# Side-chain swaps in a minibinder against a DUF4160 protein

Target, a bacterial DUF4160 domain-containing protein: MPKLYEYFGLIVLFYSNEHEPIHVHGKYQGAESKAEIIIDNGEIADIHYFSLRGKRPMDSKKLKDFKIIVEYFAEEIVQSWIDYFVLHKPVATTKNTQKIRQV

Starting minibinder, 77 residues: QKHYKTYDLIIPSSDTKKVDKFYDIIDNSPNAIRLKTKKPKEKAFMVEVDIDGIPLQITLVEDDGKLYVKIIDLSNQ

The site centres on a target helix. Its Trp81, Ile82, Phe85, Val86 and Leu87, together with Ile22 and Ile39, form a hydrophobic surface that the binder covers with its strands. A binder loop meets the polar side of the helix, at target Glu75, Glu76, Gln79 and Asp83. The target loop from Ser16 to Glu20 borders the site.

All structures and binding effects here come from computation, not from experiment. Each design is compared with the baseline, the best design so far, and its swaps carry forward only where stated.

## The helix end and its polar side

Design 1 swaps binder Tyr68Ala, in strand 5, and ranks far worse. The tyrosine rests against target Leu87, whereas the alanine variant cannot be placed reliably on the target. A methyl group probably leaves too much empty space, either at the interface or within the binder's own fold.

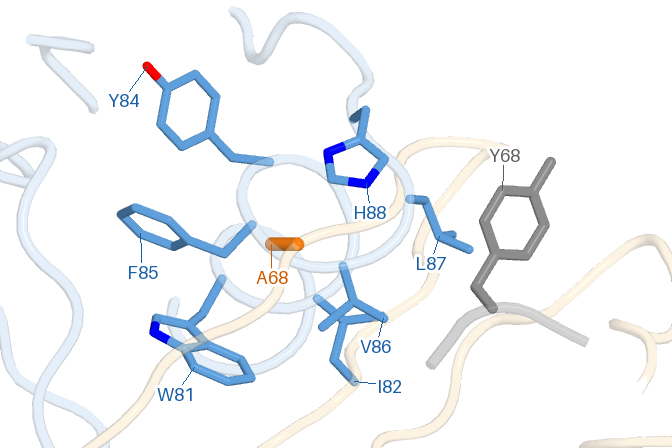
Tyr68Ala laid onto the earlier pose near target Trp81, Ile82 and Tyr84 to His88, with the old side chain gray, the new one orange and target residues blue. The close-ups each come from a single predicted structure, whose polar contacts are dashed; a bond that most other predictions lack is treated as absent in the text.

Design 2 tries Tyr68Phe, and computed binding is about unchanged. Phenylalanine keeps the contact with target Leu87, and binder Ile72 picks up target His19. Taken with the alanine result, this suggests that the ring matters and the hydroxyl is dispensable.

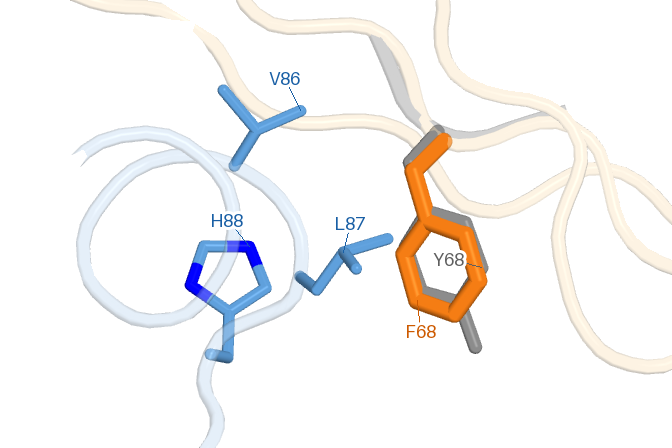
Tyr68Phe beside target Val86, Leu87 and His88.

With Lys38Leu, in the binder loop after strand 2, design 3 ranks better. The salt bridge to target Glu76 disappears, but leucine still lies against Glu75, Glu76 and Gln79, and the backbone hydrogen bond to Gln79 survives. Binder Arg34 also gains a backbone-to-backbone hydrogen bond with target Gly42. Packing and loop placement seem to count for more than charge here. Leu38 joins the baseline.

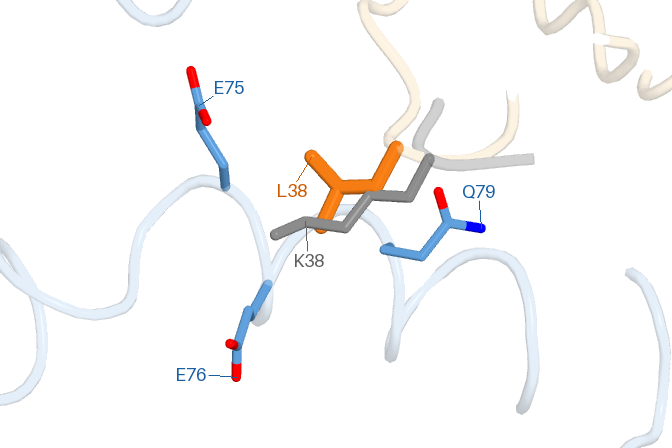
Lys38Leu with target Glu75, Glu76 and Gln79.

## The binder's sheet and amino terminus

Design 4 puts Met46Asn into binder strand 3, and computed binding goes down. Methionine reaches target Glu20 and Trp81, while asparagine holds no lasting contact. The shorter, polar side chain is probably a poor substitute for a flexible hydrophobic one beside the tryptophan ring.

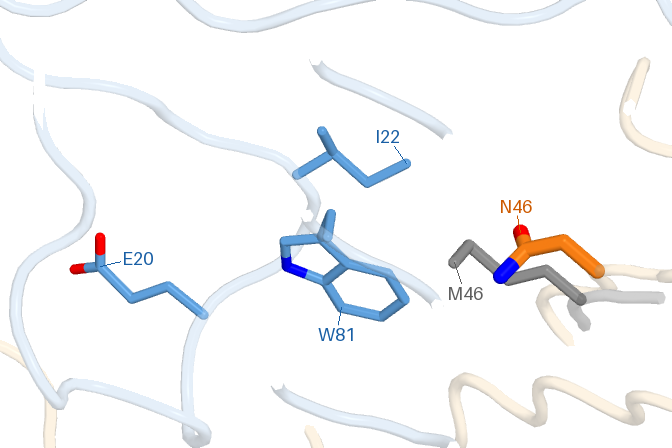
Met46Asn with target Glu20, Ile22 and Trp81.

Design 5 combines Ala44Leu and Glu48Leu in strand 3 with Ile72Leu in strand 5. The predicted effect is strongly negative. In the baseline, binder Ala44 grazes target Ile82, binder Glu48 lies against target Glu20 despite their shared charge, and binder Ile72 meets target Glu18. The variant has no dependable binding geometry. Crowding at position 44 is one possible cause, but the swaps cannot be judged separately.

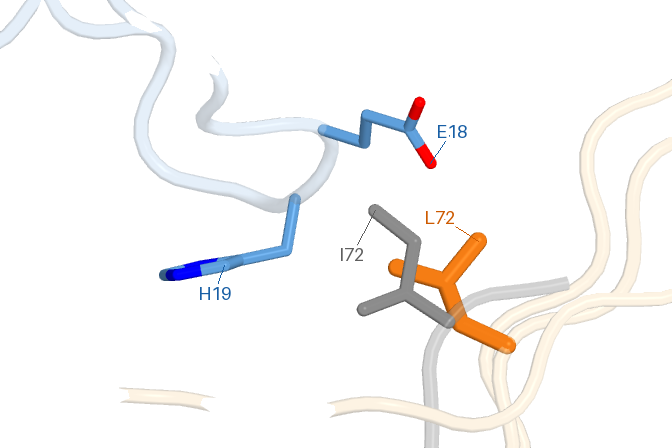
Ile72Leu near target Glu18 and His19.

Design 6 carries the loop swaps Tyr4His and Thr37Asn, plus Lys70Phe in strand 5, and ranks about level with the baseline. Phe70 keeps the lysine's contacts with target Phe85 and Val86 and adds His19 and Trp81. Binder residue 4 lets go of target His19, and residue 37 loses its faint touch on target Gln79 and Ile82. The binder also shifts, gaining some loop hydrogen bonds while losing the one from Arg34 and the salt bridge from its Lys36 to target Glu75. Gains and losses may cancel.

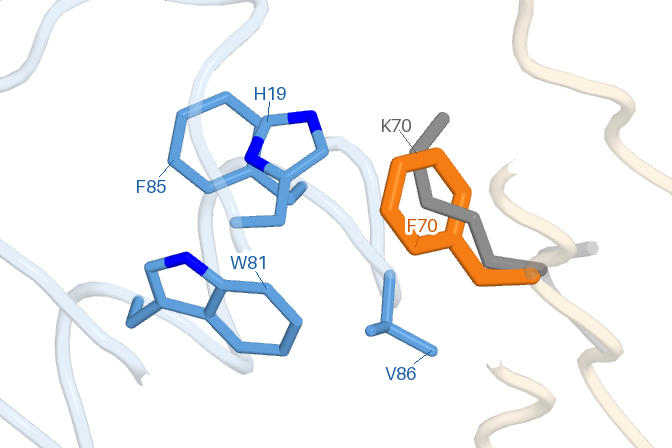
Lys70Phe among target His19, Trp81, Phe85 and Val86.

Computed binding goes down in design 7, which makes the swaps Tyr4Phe, Glu42Ala and Glu48His. Phe4 still meets target His19. In the binder loop, Ala42 gives up a hydrogen bond to target Gln79, and binder Lys39 loses its packing on the same residue. His48 only skims target Glu20. Removing the like-charge pairings with target Asp83 and Glu20 is apparently not enough to compensate, though no single swap can be blamed.

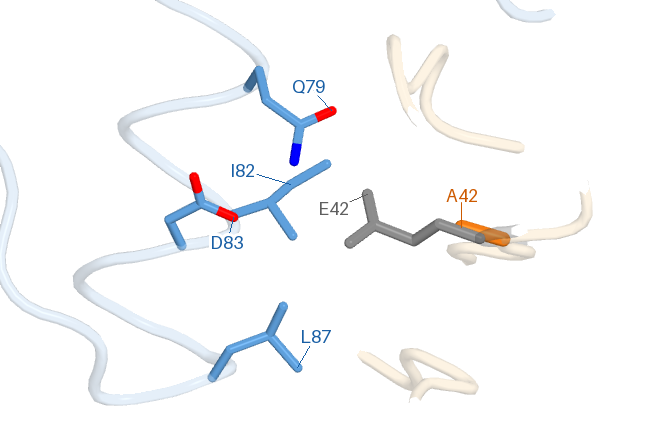
Glu42Ala with target Gln79, Ile82, Asp83 and Leu87.

Design 8, Val61Lys in binder strand 4, ranks worse. Valine nestles among target Ile82, Val86 and Leu87, and lysine loses Val86. The binder loop also moves toward target Glu43 and Ile44, at the expense of links to Glu75 and Gly42. The cost of placing a charge in a hydrophobic patch is a likely explanation.

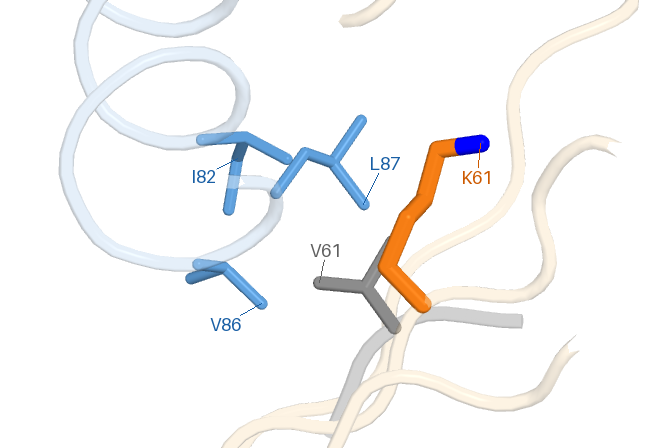
Val61Lys against target Ile82, Val86 and Leu87.

For Lys2Ser, near the binder's amino terminus in design 9, the predicted effect is neutral. Lysine only brushes target Asn17 and serine has no persistent partner, so there seems to be little to lose.

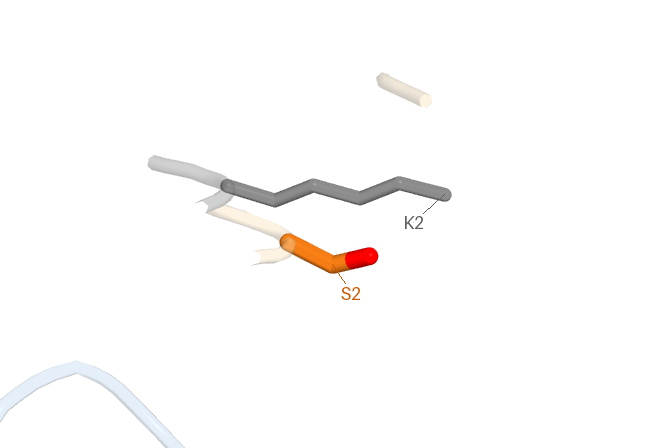
Lys2Ser, with no target residue close enough to be drawn.

## The loop between strands 2 and 3

Design 10 reverses a binder charge with Lys39Asp, and the predicted effect is negative. Lysine lies along target Gln79 and forms a salt bridge with Asp83, although target Lys89 is also close. Aspartate keeps just a glancing contact with Gln79. Losing both the reach and the complementary charge plausibly accounts for the drop.

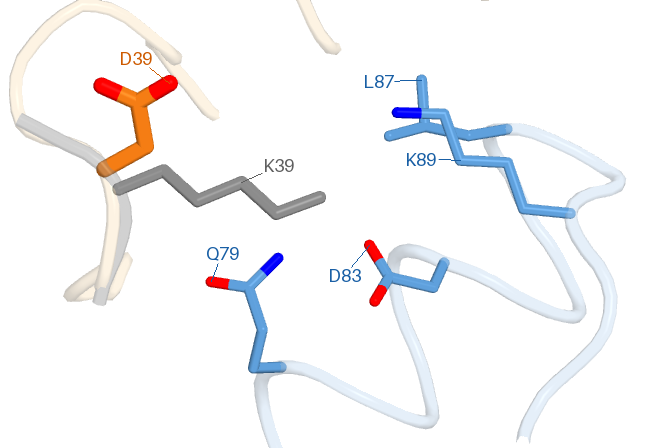
Lys39Asp with target Gln79, Asp83, Leu87 and Lys89.

Design 11 tries Lys39Leu, and computed binding goes down sharply. Leucine likewise loses the salt bridge and most of the contact with target Gln79, and binder Glu42 no longer hydrogen bonds to that glutamine. Since neutral leucine fares worse than aspartate, charge repulsion cannot be the whole story. Lysine may also help hold the loop in a useful shape.

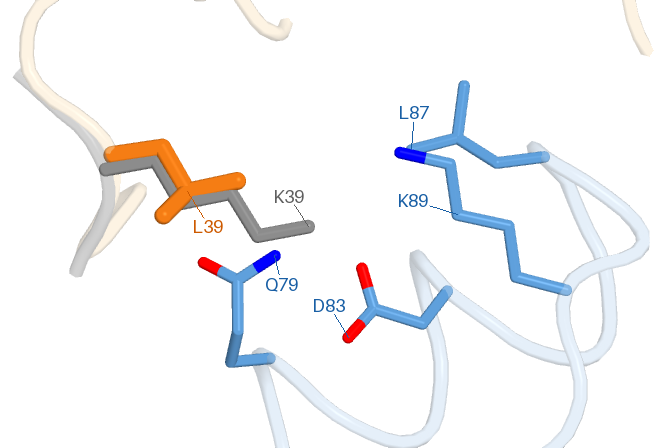
Lys39Leu with target Gln79, Asp83, Leu87 and Lys89.

Design 12 places Lys36Pro in the same loop and ranks better. Lysine makes a salt bridge with target Glu75, while proline instead settles against target Ile39, Gly42 and Val78. Binder Arg34 now also presses against Gly42. The compact nonpolar ring appears to suit this patch between the target's strand and helix, and its restricted backbone may steady the loop. Pro36 is carried forward with Leu38.

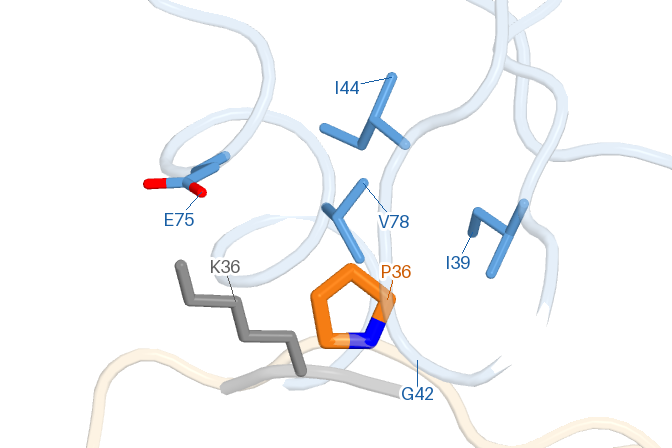
Lys36Pro with target Ile39, Gly42, Ile44, Glu75 and Val78.

## Around target His19 and the helix end

Design 13 makes the swaps His3Glu, Tyr4Thr and Thr6Asn, in the binder's opening loop and strand 1, and computed binding stays about the same. Tyr4's contact with target His19 goes, as do the marginal contacts of binder His3 with target Ser16 and binder Thr6 with target Glu18. Binder Gln57 also leaves His19. This edge seems to contribute little.

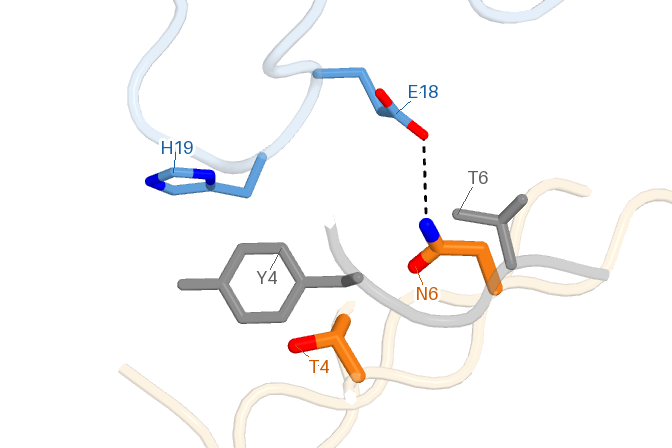
Tyr4Thr and Thr6Asn near target Glu18 and His19.

With Lys70Glu in strand 5, design 14 ranks far worse. The baseline lysine lies against target Phe85 and donates a hydrogen bond to its backbone. With glutamate, no trustworthy complex emerges. A carboxylate cannot donate that bond, and is probably unwelcome near the exposed carbonyls at the helix end. Design 6 tolerates phenylalanine here alongside other swaps, so the added negative charge may matter more than the lost positive one.

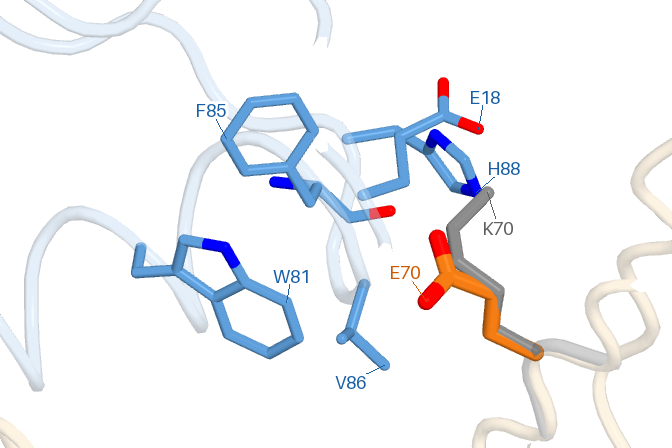
Lys70Glu laid onto the earlier pose, with target Glu18, Trp81, Phe85, Val86 and His88.

Design 15 lengthens a strand 4 side chain with Asp63Glu and ranks much like the baseline. The salt bridge to target Lys89 persists, the contact with target Leu87 lapses, and binder Leu74 reaches target His19. Either acid appears to serve.

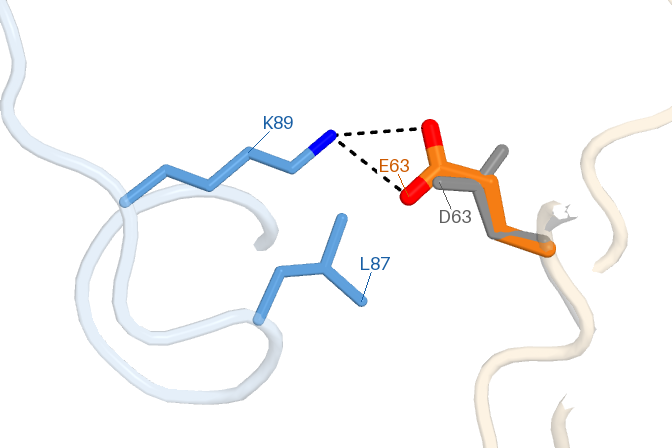
Asp63Glu beside target Leu87 and Lys89.

Ile72Tyr, in design 16, leaves computed binding essentially where it is. Both side chains touch target Glu18 and His19. Tyrosine adds a hydrogen bond to the Glu18 backbone, and binder Leu74 again meets His19. The contacts do not explain why these additions bring no gain.

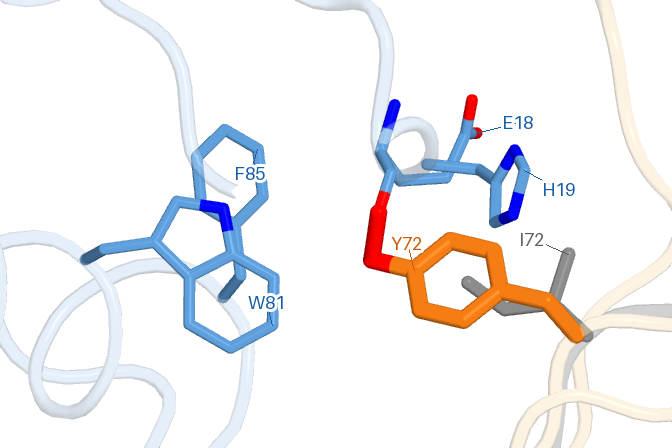
Ile72Tyr with target Glu18, His19, Trp81 and Phe85.

## Around target Gln79

Design 17 combines Glu42Met in the binder loop, Asp50Glu in strand 3 and Lys66Phe in strand 5. The predicted effect is positive. Methionine gives up the hydrogen bond to target Gln79, removes a negative charge beside Asp83, and lightly touches both residues as well as target Ile82 and Leu87. Binder positions 50 and 66 have no stable contact before or after, while Leu74 gains target His19. Met42 is the most direct candidate for the improvement, but no design isolates it. All three swaps enter the baseline.

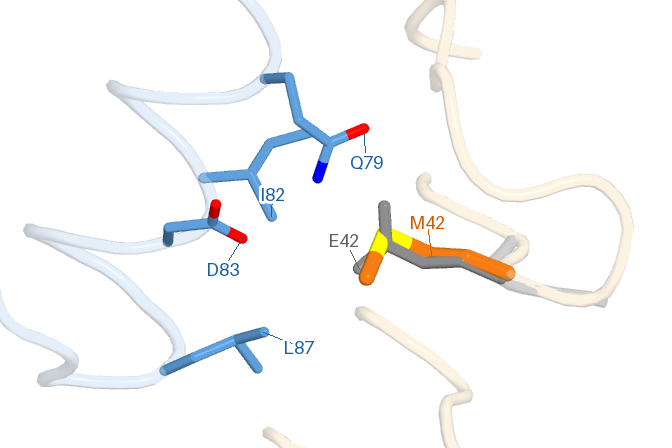
Glu42Met with target Gln79, Ile82, Asp83 and Leu87.

Design 18 makes the loop swap Thr37Gln and ranks far worse. Threonine only grazes target Gln79 and Ile82, and glutamine keeps neither contact. The neighbouring binder Leu38 loses its contact with target Glu76 and its backbone hydrogen bond to Gln79, which suggests a disturbed loop. Asparagine is tolerated here in the combination of design 6, so glutamine's extra length may be the problem.

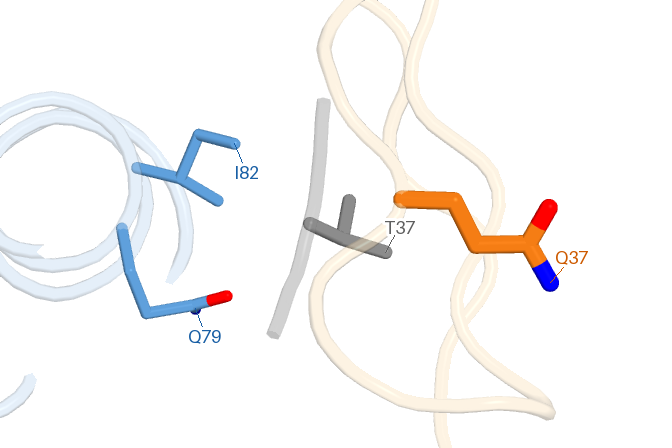
Thr37Gln near target Gln79 and Ile82.

## The whole interface

The best overall is design 17, which carries Lys36Pro, Lys38Leu, Glu42Met, Asp50Glu and Lys66Phe. It ranks far better than the start, and its interface is predicted with confidence.

Final sequence: QKHYKTYDLIIPSSDTKKVDKFYDIIDNSPNAIRLPTLKPKMKAFMVEVEIDGIPLQITLVEDDGFLYVKIIDLSNQ

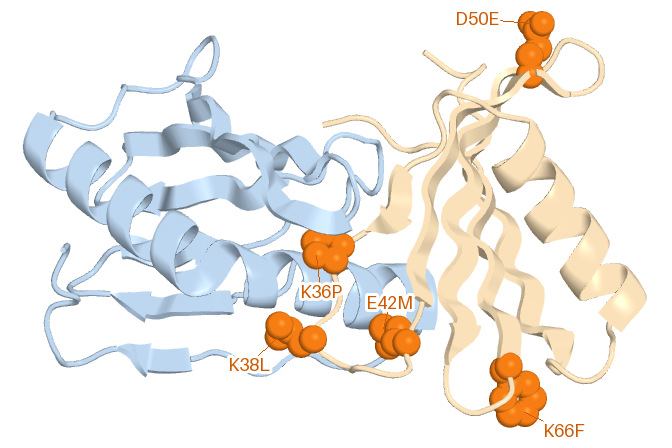
The final complex, with the target pale blue, the binder pale orange and the side chains that differ from the start as orange spheres.

The predictions favor a binder that covers the target helix with nonpolar side chains: methionine at 46 against target Trp81, valine at 61 among target Ile82, Val86 and Leu87, and an aromatic ring at 68 against Leu87. Lysine at binder position 70 suits the backbone of target Phe85. Extra contacts from position 72 bring no clear benefit, and the amino-terminal edge tolerates change.

In the binder loop, they favor proline at 36, next to Leu35 on target Ile39, and leucine at 38 with its backbone hydrogen bond to target Gln79 intact. Each outranks a lysine that forms a salt bridge. Position 37 is best kept short, and lysine is preferred at 39, although its salt bridge to target Asp83 is absent from the final model. Methionine at 42 is supported only together with Glu50 and Phe66.

The changes to avoid in the binder, because they lower predicted binding, are alanine at 68, asparagine at 46, lysine at 61, an acid at 70 or 39, leucine at 39 and glutamine at 37. The same holds for leucines placed together at 44, 48 and 72, and for Phe4, Ala42 and His48 in combination.